User: The target is a DUF4423 domain-containing protein from Halobacteriovorax.

Target sequence: MDLLIEQRYVLEAISKGAKTLDKILESTGLDNSMINNIIPELLINNLIQYKNKEYSIDLSNTSLWKNEVNKKENIKQEIRDLLCSSVDLMHKEKALHLRKVYLSELEEKLLNIELARVEKLINDIYENKKEVDNVKNMKVVYWGYSNYRDMISLKGA

Starting nanobody, numbered sequentially: QVQLVESGGGLVQPGGSLRLSCAASGFNFSRYAMNWVRQPPGKGLEWVSDIASNEGITTYADSVEGRFTIIRDNDKKMVYLQMTSLKTEDTAVYYCARGFSDFFFFGFPGGLRYEGQGTQVTVSS

All structures and outcomes here come from comparing computed models of the interface, not from measurement.

What happens with binder aspartate 50 to lysine and phenylalanine 108 to leucine?

Reply: This design comes out behind the starting parent in the prediction. Asp50 originally forms a salt bridge with target Lys66, while Phe108 grazes target Asn70. Lysine facing lysine plausibly repels, but the variant has no reliable pose to support that reading.

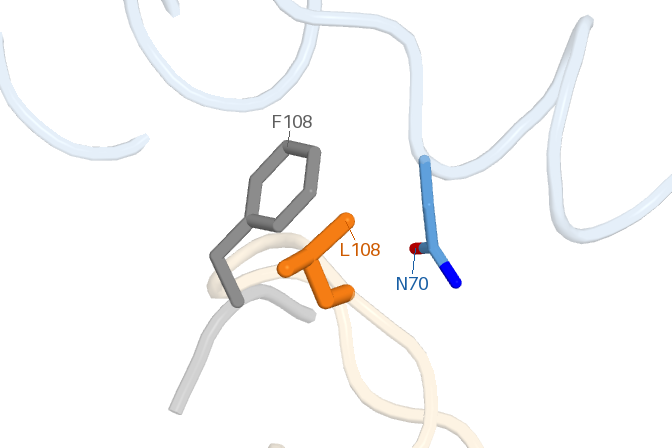
Phenylalanine 108 to leucine near target Asn70, with the old side chain gray, the new one orange and target residues blue. Throughout, dashed lines are the polar contacts of just the one model drawn; the description keeps to bonds found in a majority of the models.

User: What about tyrosine 32 to tryptophan and phenylalanine 103 to leucine?

Reply: The calculation favors this design, which becomes the parent. Trp32 keeps tyrosine's contacts with target Tyr126 and Glu127, including the hydrogen bond to Glu127, and its larger ring also reaches Asn123. Leu103 lies against target Leu59, whereas phenylalanine meets Ser15, Ile57 and Trp65. Either substitution could supply the gain.

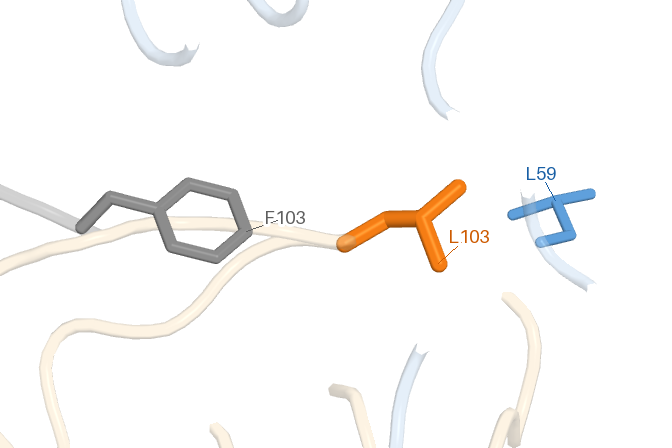
Phenylalanine 103 to leucine near target Leu59, with the old binder laid onto the new pose.

User: And asparagine 28 to lysine with phenylalanine 100 to tyrosine?

Reply: These are expected to help, and both carry forward. Lys28 adds a hydrogen bond to target Asn128, while Tyr100 stays against target Tyr126 and gains one to Asn123. Adding polar bonds while preserving packing may explain the gain, although binder Ile57, Leu103 and Phe104 also adjust their contacts.

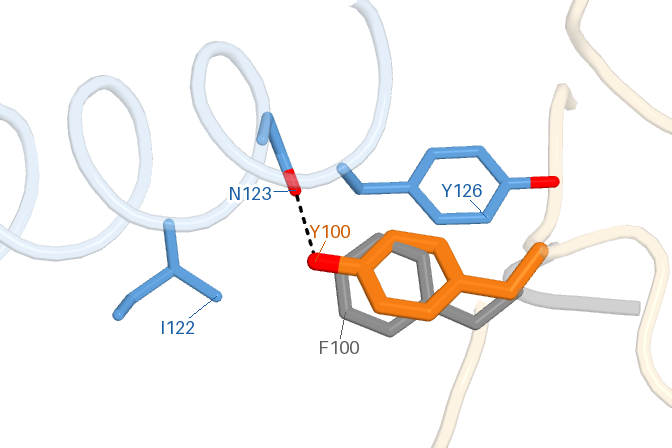
Phenylalanine 100 to tyrosine beside target Ile122, Asn123 and Tyr126.

User: How do tryptophan 32 to leucine and phenylalanine 104 to isoleucine fare?

Reply: The design is predicted to bind far more weakly than the parent. It gives up Trp32's hydrogen bond to target Glu127 and Phe104's ring against target Arg8, Leu11, Glu12, Ser15, Trp65 and Val69. Its placement is too uncertain to say what the replacements touch.

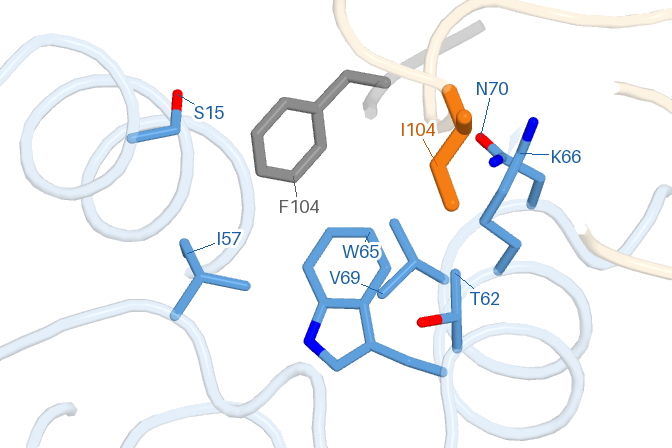
Phenylalanine 104 to isoleucine, laid onto the parent's pose, near target Ser15, Trp65 and Val69.

User: What of phenylalanine 27 to tyrosine and arginine 31 to tyrosine?

Reply: This pair is inferior by the score. Either ring at 27 only brushes target Glu127. Tyr31 keeps the backbone bond to target Tyr126 but loses arginine's hydrogen bonds to the backbone of Glu127 and Lys129, the likelier cost. Binder Lys28 and Tyr60 also lose hydrogen bonds.

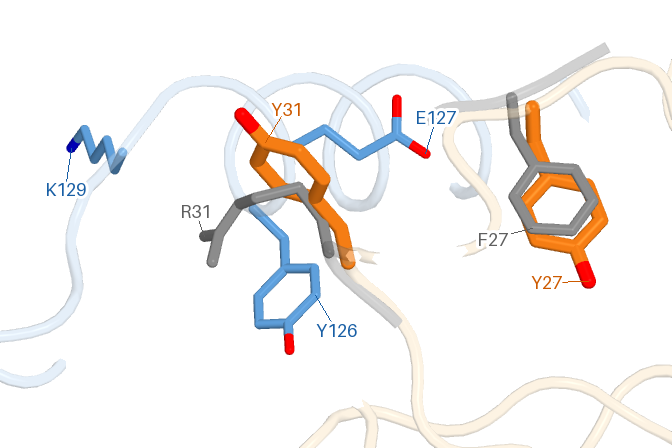
Arginine 31 to tyrosine and phenylalanine 27 to tyrosine near target Tyr126, Glu127 and Lys129.

User: And lysine 28 to tyrosine with arginine 31 to glutamine?

Reply: The calculation strongly disfavors them. Both new residues still rest against target Glu127, but Tyr28 lacks the bond to target Asn128, and Gln31 lacks those to the Glu127 and Lys129 backbone. This helix end seems to suit long, positive donors.

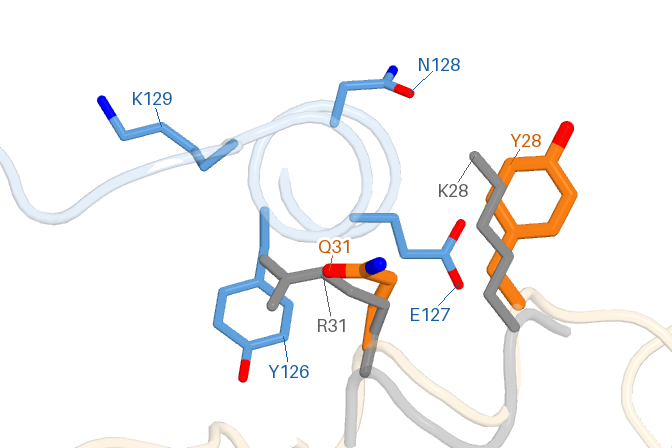
Arginine 31 to glutamine and lysine 28 to tyrosine beside target Tyr126 through Lys129.

User: What follows from aspartate 50 to serine and phenylalanine 104 to proline?

Reply: Together they are expected to hurt. Ser50 loses the salt bridge to target Lys66, and Pro104 trades broad packing for a glancing contact with target Asn70. The binder also shifts, so the cause is hard to localize.

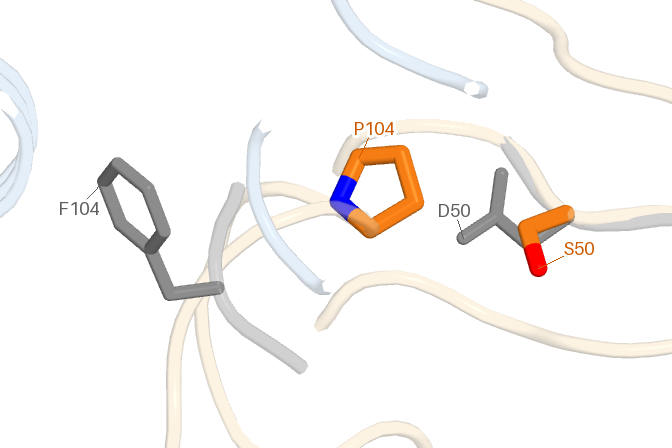
Phenylalanine 104 to proline and aspartate 50 to serine, with the old binder laid onto the new pose.

User: What about phenylalanine 104 to leucine, phenylalanine 105 to alanine and glycine 107 to asparagine?

Reply: This design comes out ahead in the prediction and becomes the parent. Leu104 retains target Arg8, Leu11, Glu12 and Trp65 while releasing Ser15 and Val69. Phe105 only skims target Asn70, and neither Ala105 nor either residue at 107 holds a lasting contact. The contacts do not explain the gain.

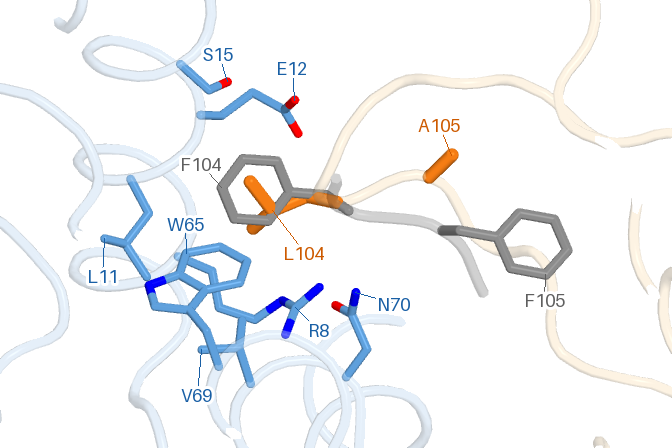
Phenylalanine 104 to leucine and phenylalanine 105 to alanine near target Leu11, Trp65 and Asn70.

User: And arginine 31 to lysine, tyrosine 100 to phenylalanine and leucine 104 to phenylalanine?

Reply: The prediction is about level, so the parent stays. Lys31 keeps the bond to the target's Lys129 backbone, though not to Glu127. Phe100 trades the bond to target Asn123 for packing against Ile122, and Phe104 meets the same residues as leucine. These conservative substitutions appear tolerated together.

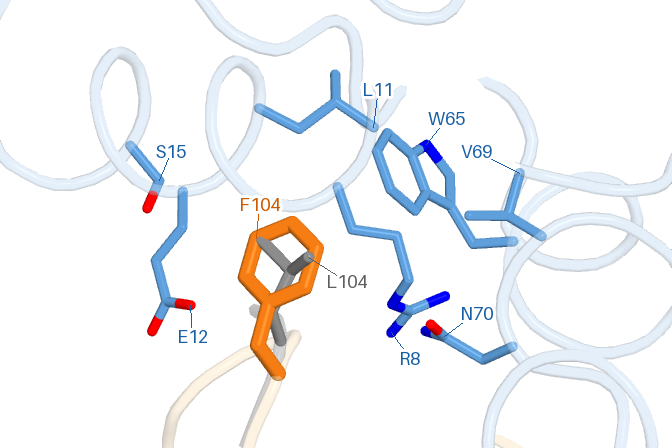
Leucine 104 to phenylalanine among target Arg8, Leu11, Glu12 and Trp65.

User: How about arginine 31 to tyrosine and phenylalanine 108 to histidine?

Reply: Weaker binding is predicted. Tyr31 again lacks arginine's bonds to the target backbone, and the more polar His108 loses phenylalanine's hydrophobic contact with target Ile75. Both losses may contribute.

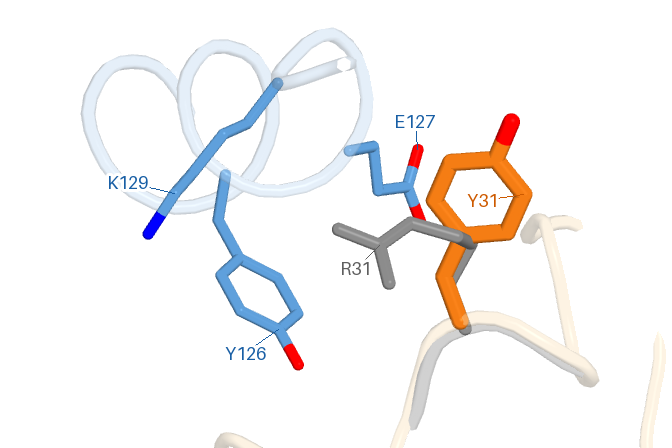
Arginine 31 to tyrosine beside target Tyr126, Glu127 and Lys129.

User: What do threonine 58 to leucine and tyrosine 100 to asparagine do?

Reply: They put the design behind in the prediction. Position 58 remains marginal, near target Ser63. Asn100 still meets target Tyr126 but loses the Asn123 bond. Since phenylalanine also lacks that bond in a tolerated design, the missing ring may matter more.

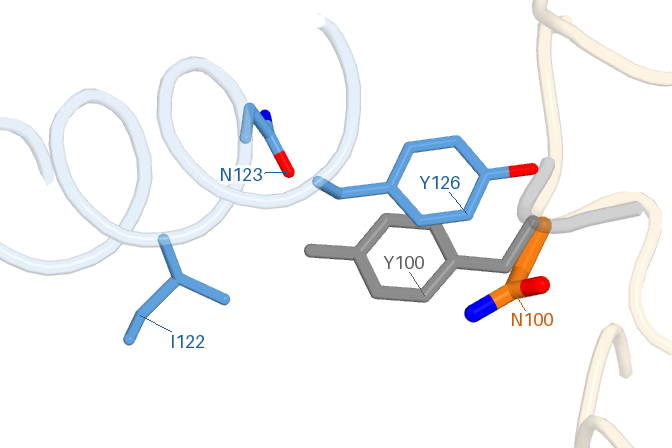
Tyrosine 100 to asparagine near target Ile122, Asn123 and Tyr126.

User: And arginine 31 to tyrosine with aspartate 50 to asparagine?

Reply: This design is far inferior by the score. Besides the familiar losses at 31, the salt bridge to target Lys66 disappears. Asparagine resembles aspartate in shape yet finds no stable partner, suggesting that position 50 needs the charge.

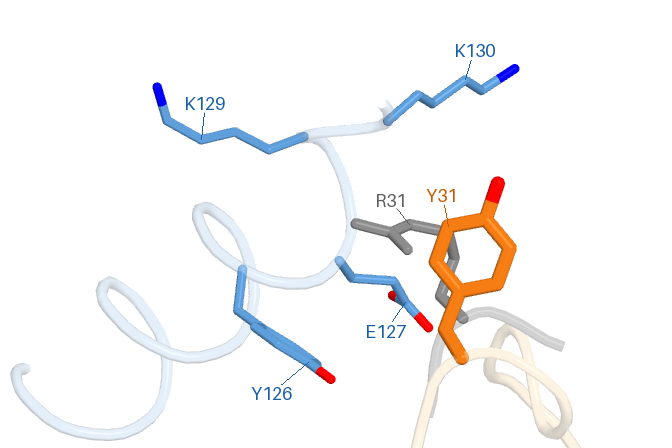
Arginine 31 to tyrosine near target Tyr126, Glu127, Lys129 and Lys130.

User: What about tryptophan 32 to leucine, tyrosine 100 to leucine and phenylalanine 108 to tyrosine?

Reply: These are expected to hurt greatly. In the parent, Trp32 and Tyr100 both engage target Asn123 and Tyr126, and Phe108 meets target Ile75. Replacing the first two rings may dismantle their shared patch, but no dependable pose emerges.

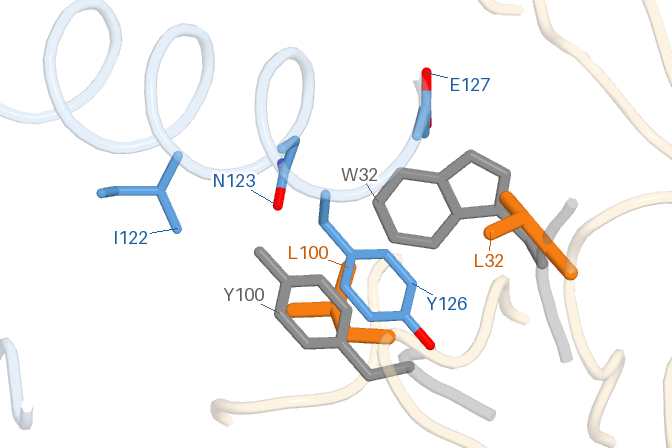
Tryptophan 32 to leucine and tyrosine 100 to leucine near target Asn123, Tyr126 and Glu127.

User: And tryptophan 32 to alanine, aspartate 102 to tryptophan and leucine 104 to tyrosine?

Reply: The design falls far behind in the prediction. It removes the ring at 32 and Asp102's charge opposite target Lys16, and enlarges the side chain facing target Leu11 and Trp65. With the pose uncertain, the new contacts are unknown.

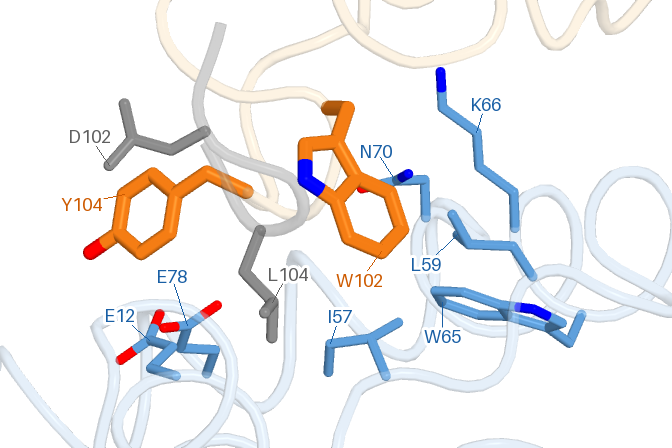
Leucine 104 to tyrosine and aspartate 102 to tryptophan, with target Glu12, Trp65 and Lys66.

User: How do tryptophan 32 to arginine and phenylalanine 108 to glutamate compare?

Reply: They are heavily disfavored by the calculation. Arg32 gains a salt bridge with target Glu127, but Glu108 loses target Ile75, and binder Phe106 leaves target Glu78 and Ile79. Binder Arg31 also loses its backbone bond to target Tyr126. The new charge pair apparently cannot offset these losses.

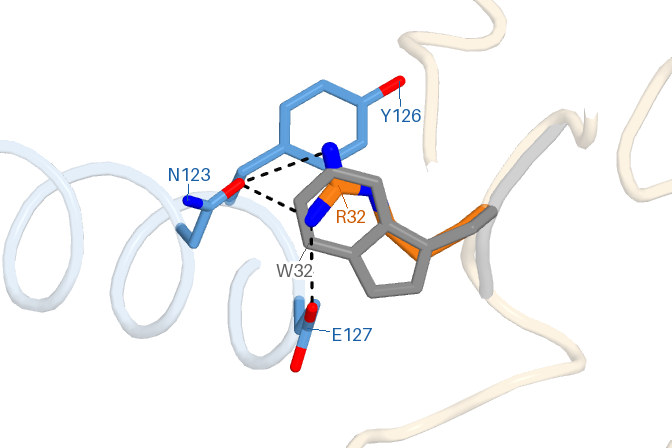
Tryptophan 32 to arginine beside target Asn123, Tyr126 and Glu127.

User: What of leucine 103 to arginine, phenylalanine 106 to tyrosine and phenylalanine 108 to glutamine?

Reply: Much weaker binding is predicted. Arg103 exchanges leucine's packing against target Ile57, Leu59, Trp65 and Lys66 for a backbone bond to Trp65. Tyr106 bonds to target Glu78 but leaves Ile75 and Ile79, and Gln108 also loses Ile75. These largely hydrophobic surfaces probably suit nonpolar partners.

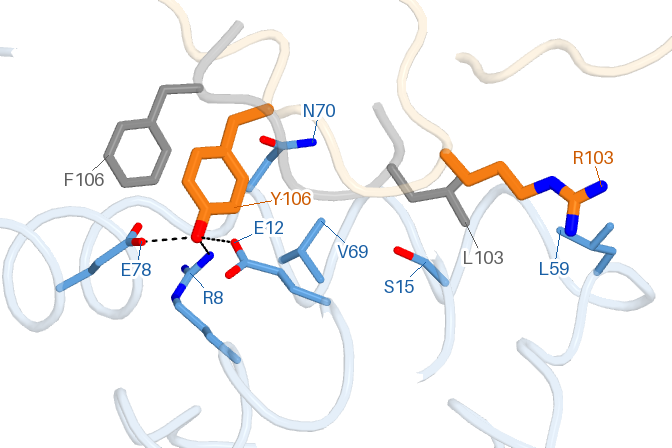
Leucine 103 to arginine and phenylalanine 106 to tyrosine, with target Leu59, Asn70 and Glu78.

User: And tryptophan 32 to tyrosine with leucine 104 to phenylalanine?

Reply: By the score, this design is far inferior. Tyr32 loses target Asn123, Phe104 swaps target Trp65 for Val69, and binder Leu103 leaves target Leu59. Phe104 is tolerated in an earlier combination, which points toward position 32 without isolating it.

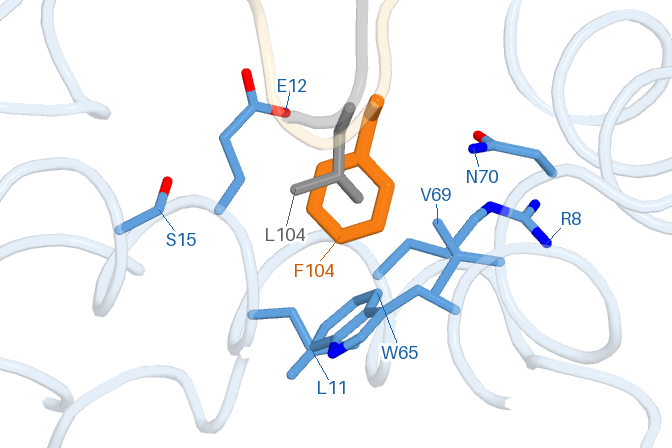
Leucine 104 to phenylalanine near target Leu11, Trp65 and Val69.

User: What about arginine 31 to leucine and leucine 104 to arginine?

Reply: The calculation disfavors the pair. Leu31's side chain cannot hydrogen-bond to the target backbone. Arg104 leaves target Arg8, Leu11 and Trp65, lying against Glu12 and Met138 close to Lys16, whose like charge may repel it.

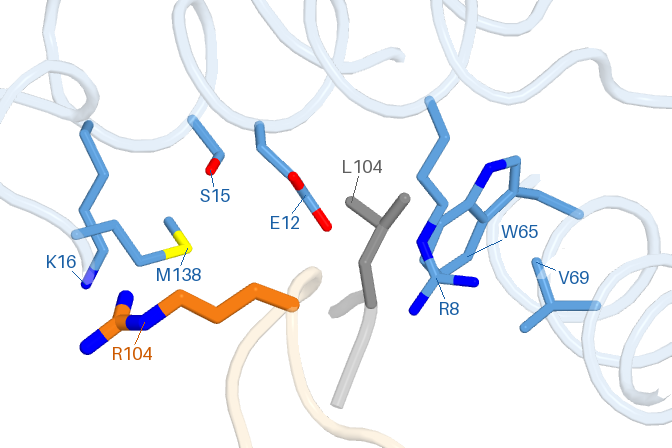
Leucine 104 to arginine near target Glu12, Lys16 and Met138.

User: Which design leads overall, and what does this target want?

Reply: The leader, far ahead of the start in the prediction and with a confidently modelled interface, carries Lys28, Trp32, Tyr100, Leu103, Leu104, Ala105 and Asn107: QVQLVESGGGLVQPGGSLRLSCAASGFKFSRWAMNWVRQPPGKGLEWVSDIASNEGITTYADSVEGRFTIIRDNDKKMVYLQMTSLKTEDTAVYYCARGYSDLLAFNFPGGLRYEGQGTQVTVSS

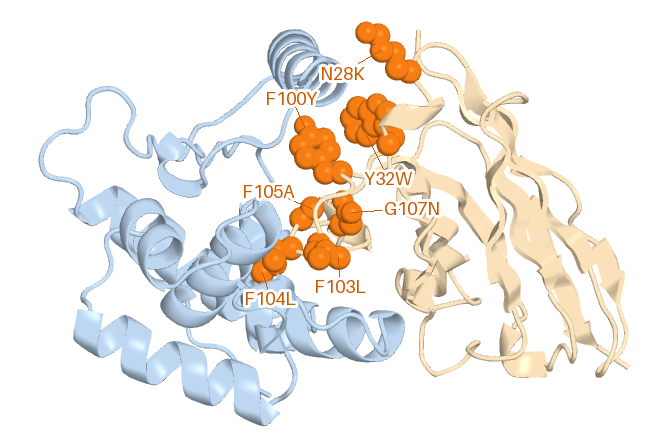
The final complex, with the target pale blue, the binder pale orange and substituted side chains as orange spheres.

Around target Asn123 to Lys129, the predictions favor tryptophan at binder position 32, an aromatic ring at 100, and long, positive hydrogen-bond donors at 28 and 31. They favor nonpolar side chains along the binder's long loop: Leu103 against target Ile57, Leu59 and Trp65, Leu104 against target Leu11 and Trp65, and phenylalanines at 106 and 108 against target Ile75.

Binder Asp50, Asp102 and Arg113 pair with target Lys66, Lys16 and Glu119 respectively, although Arg113 is never varied. Because the substitutions come in groups, each preference is an inference. On that footing, the predictions argue against removing those acidic charges, shrinking 32, placing a neutral residue at 31, or putting charged or polar side chains at 103, 104 and 108.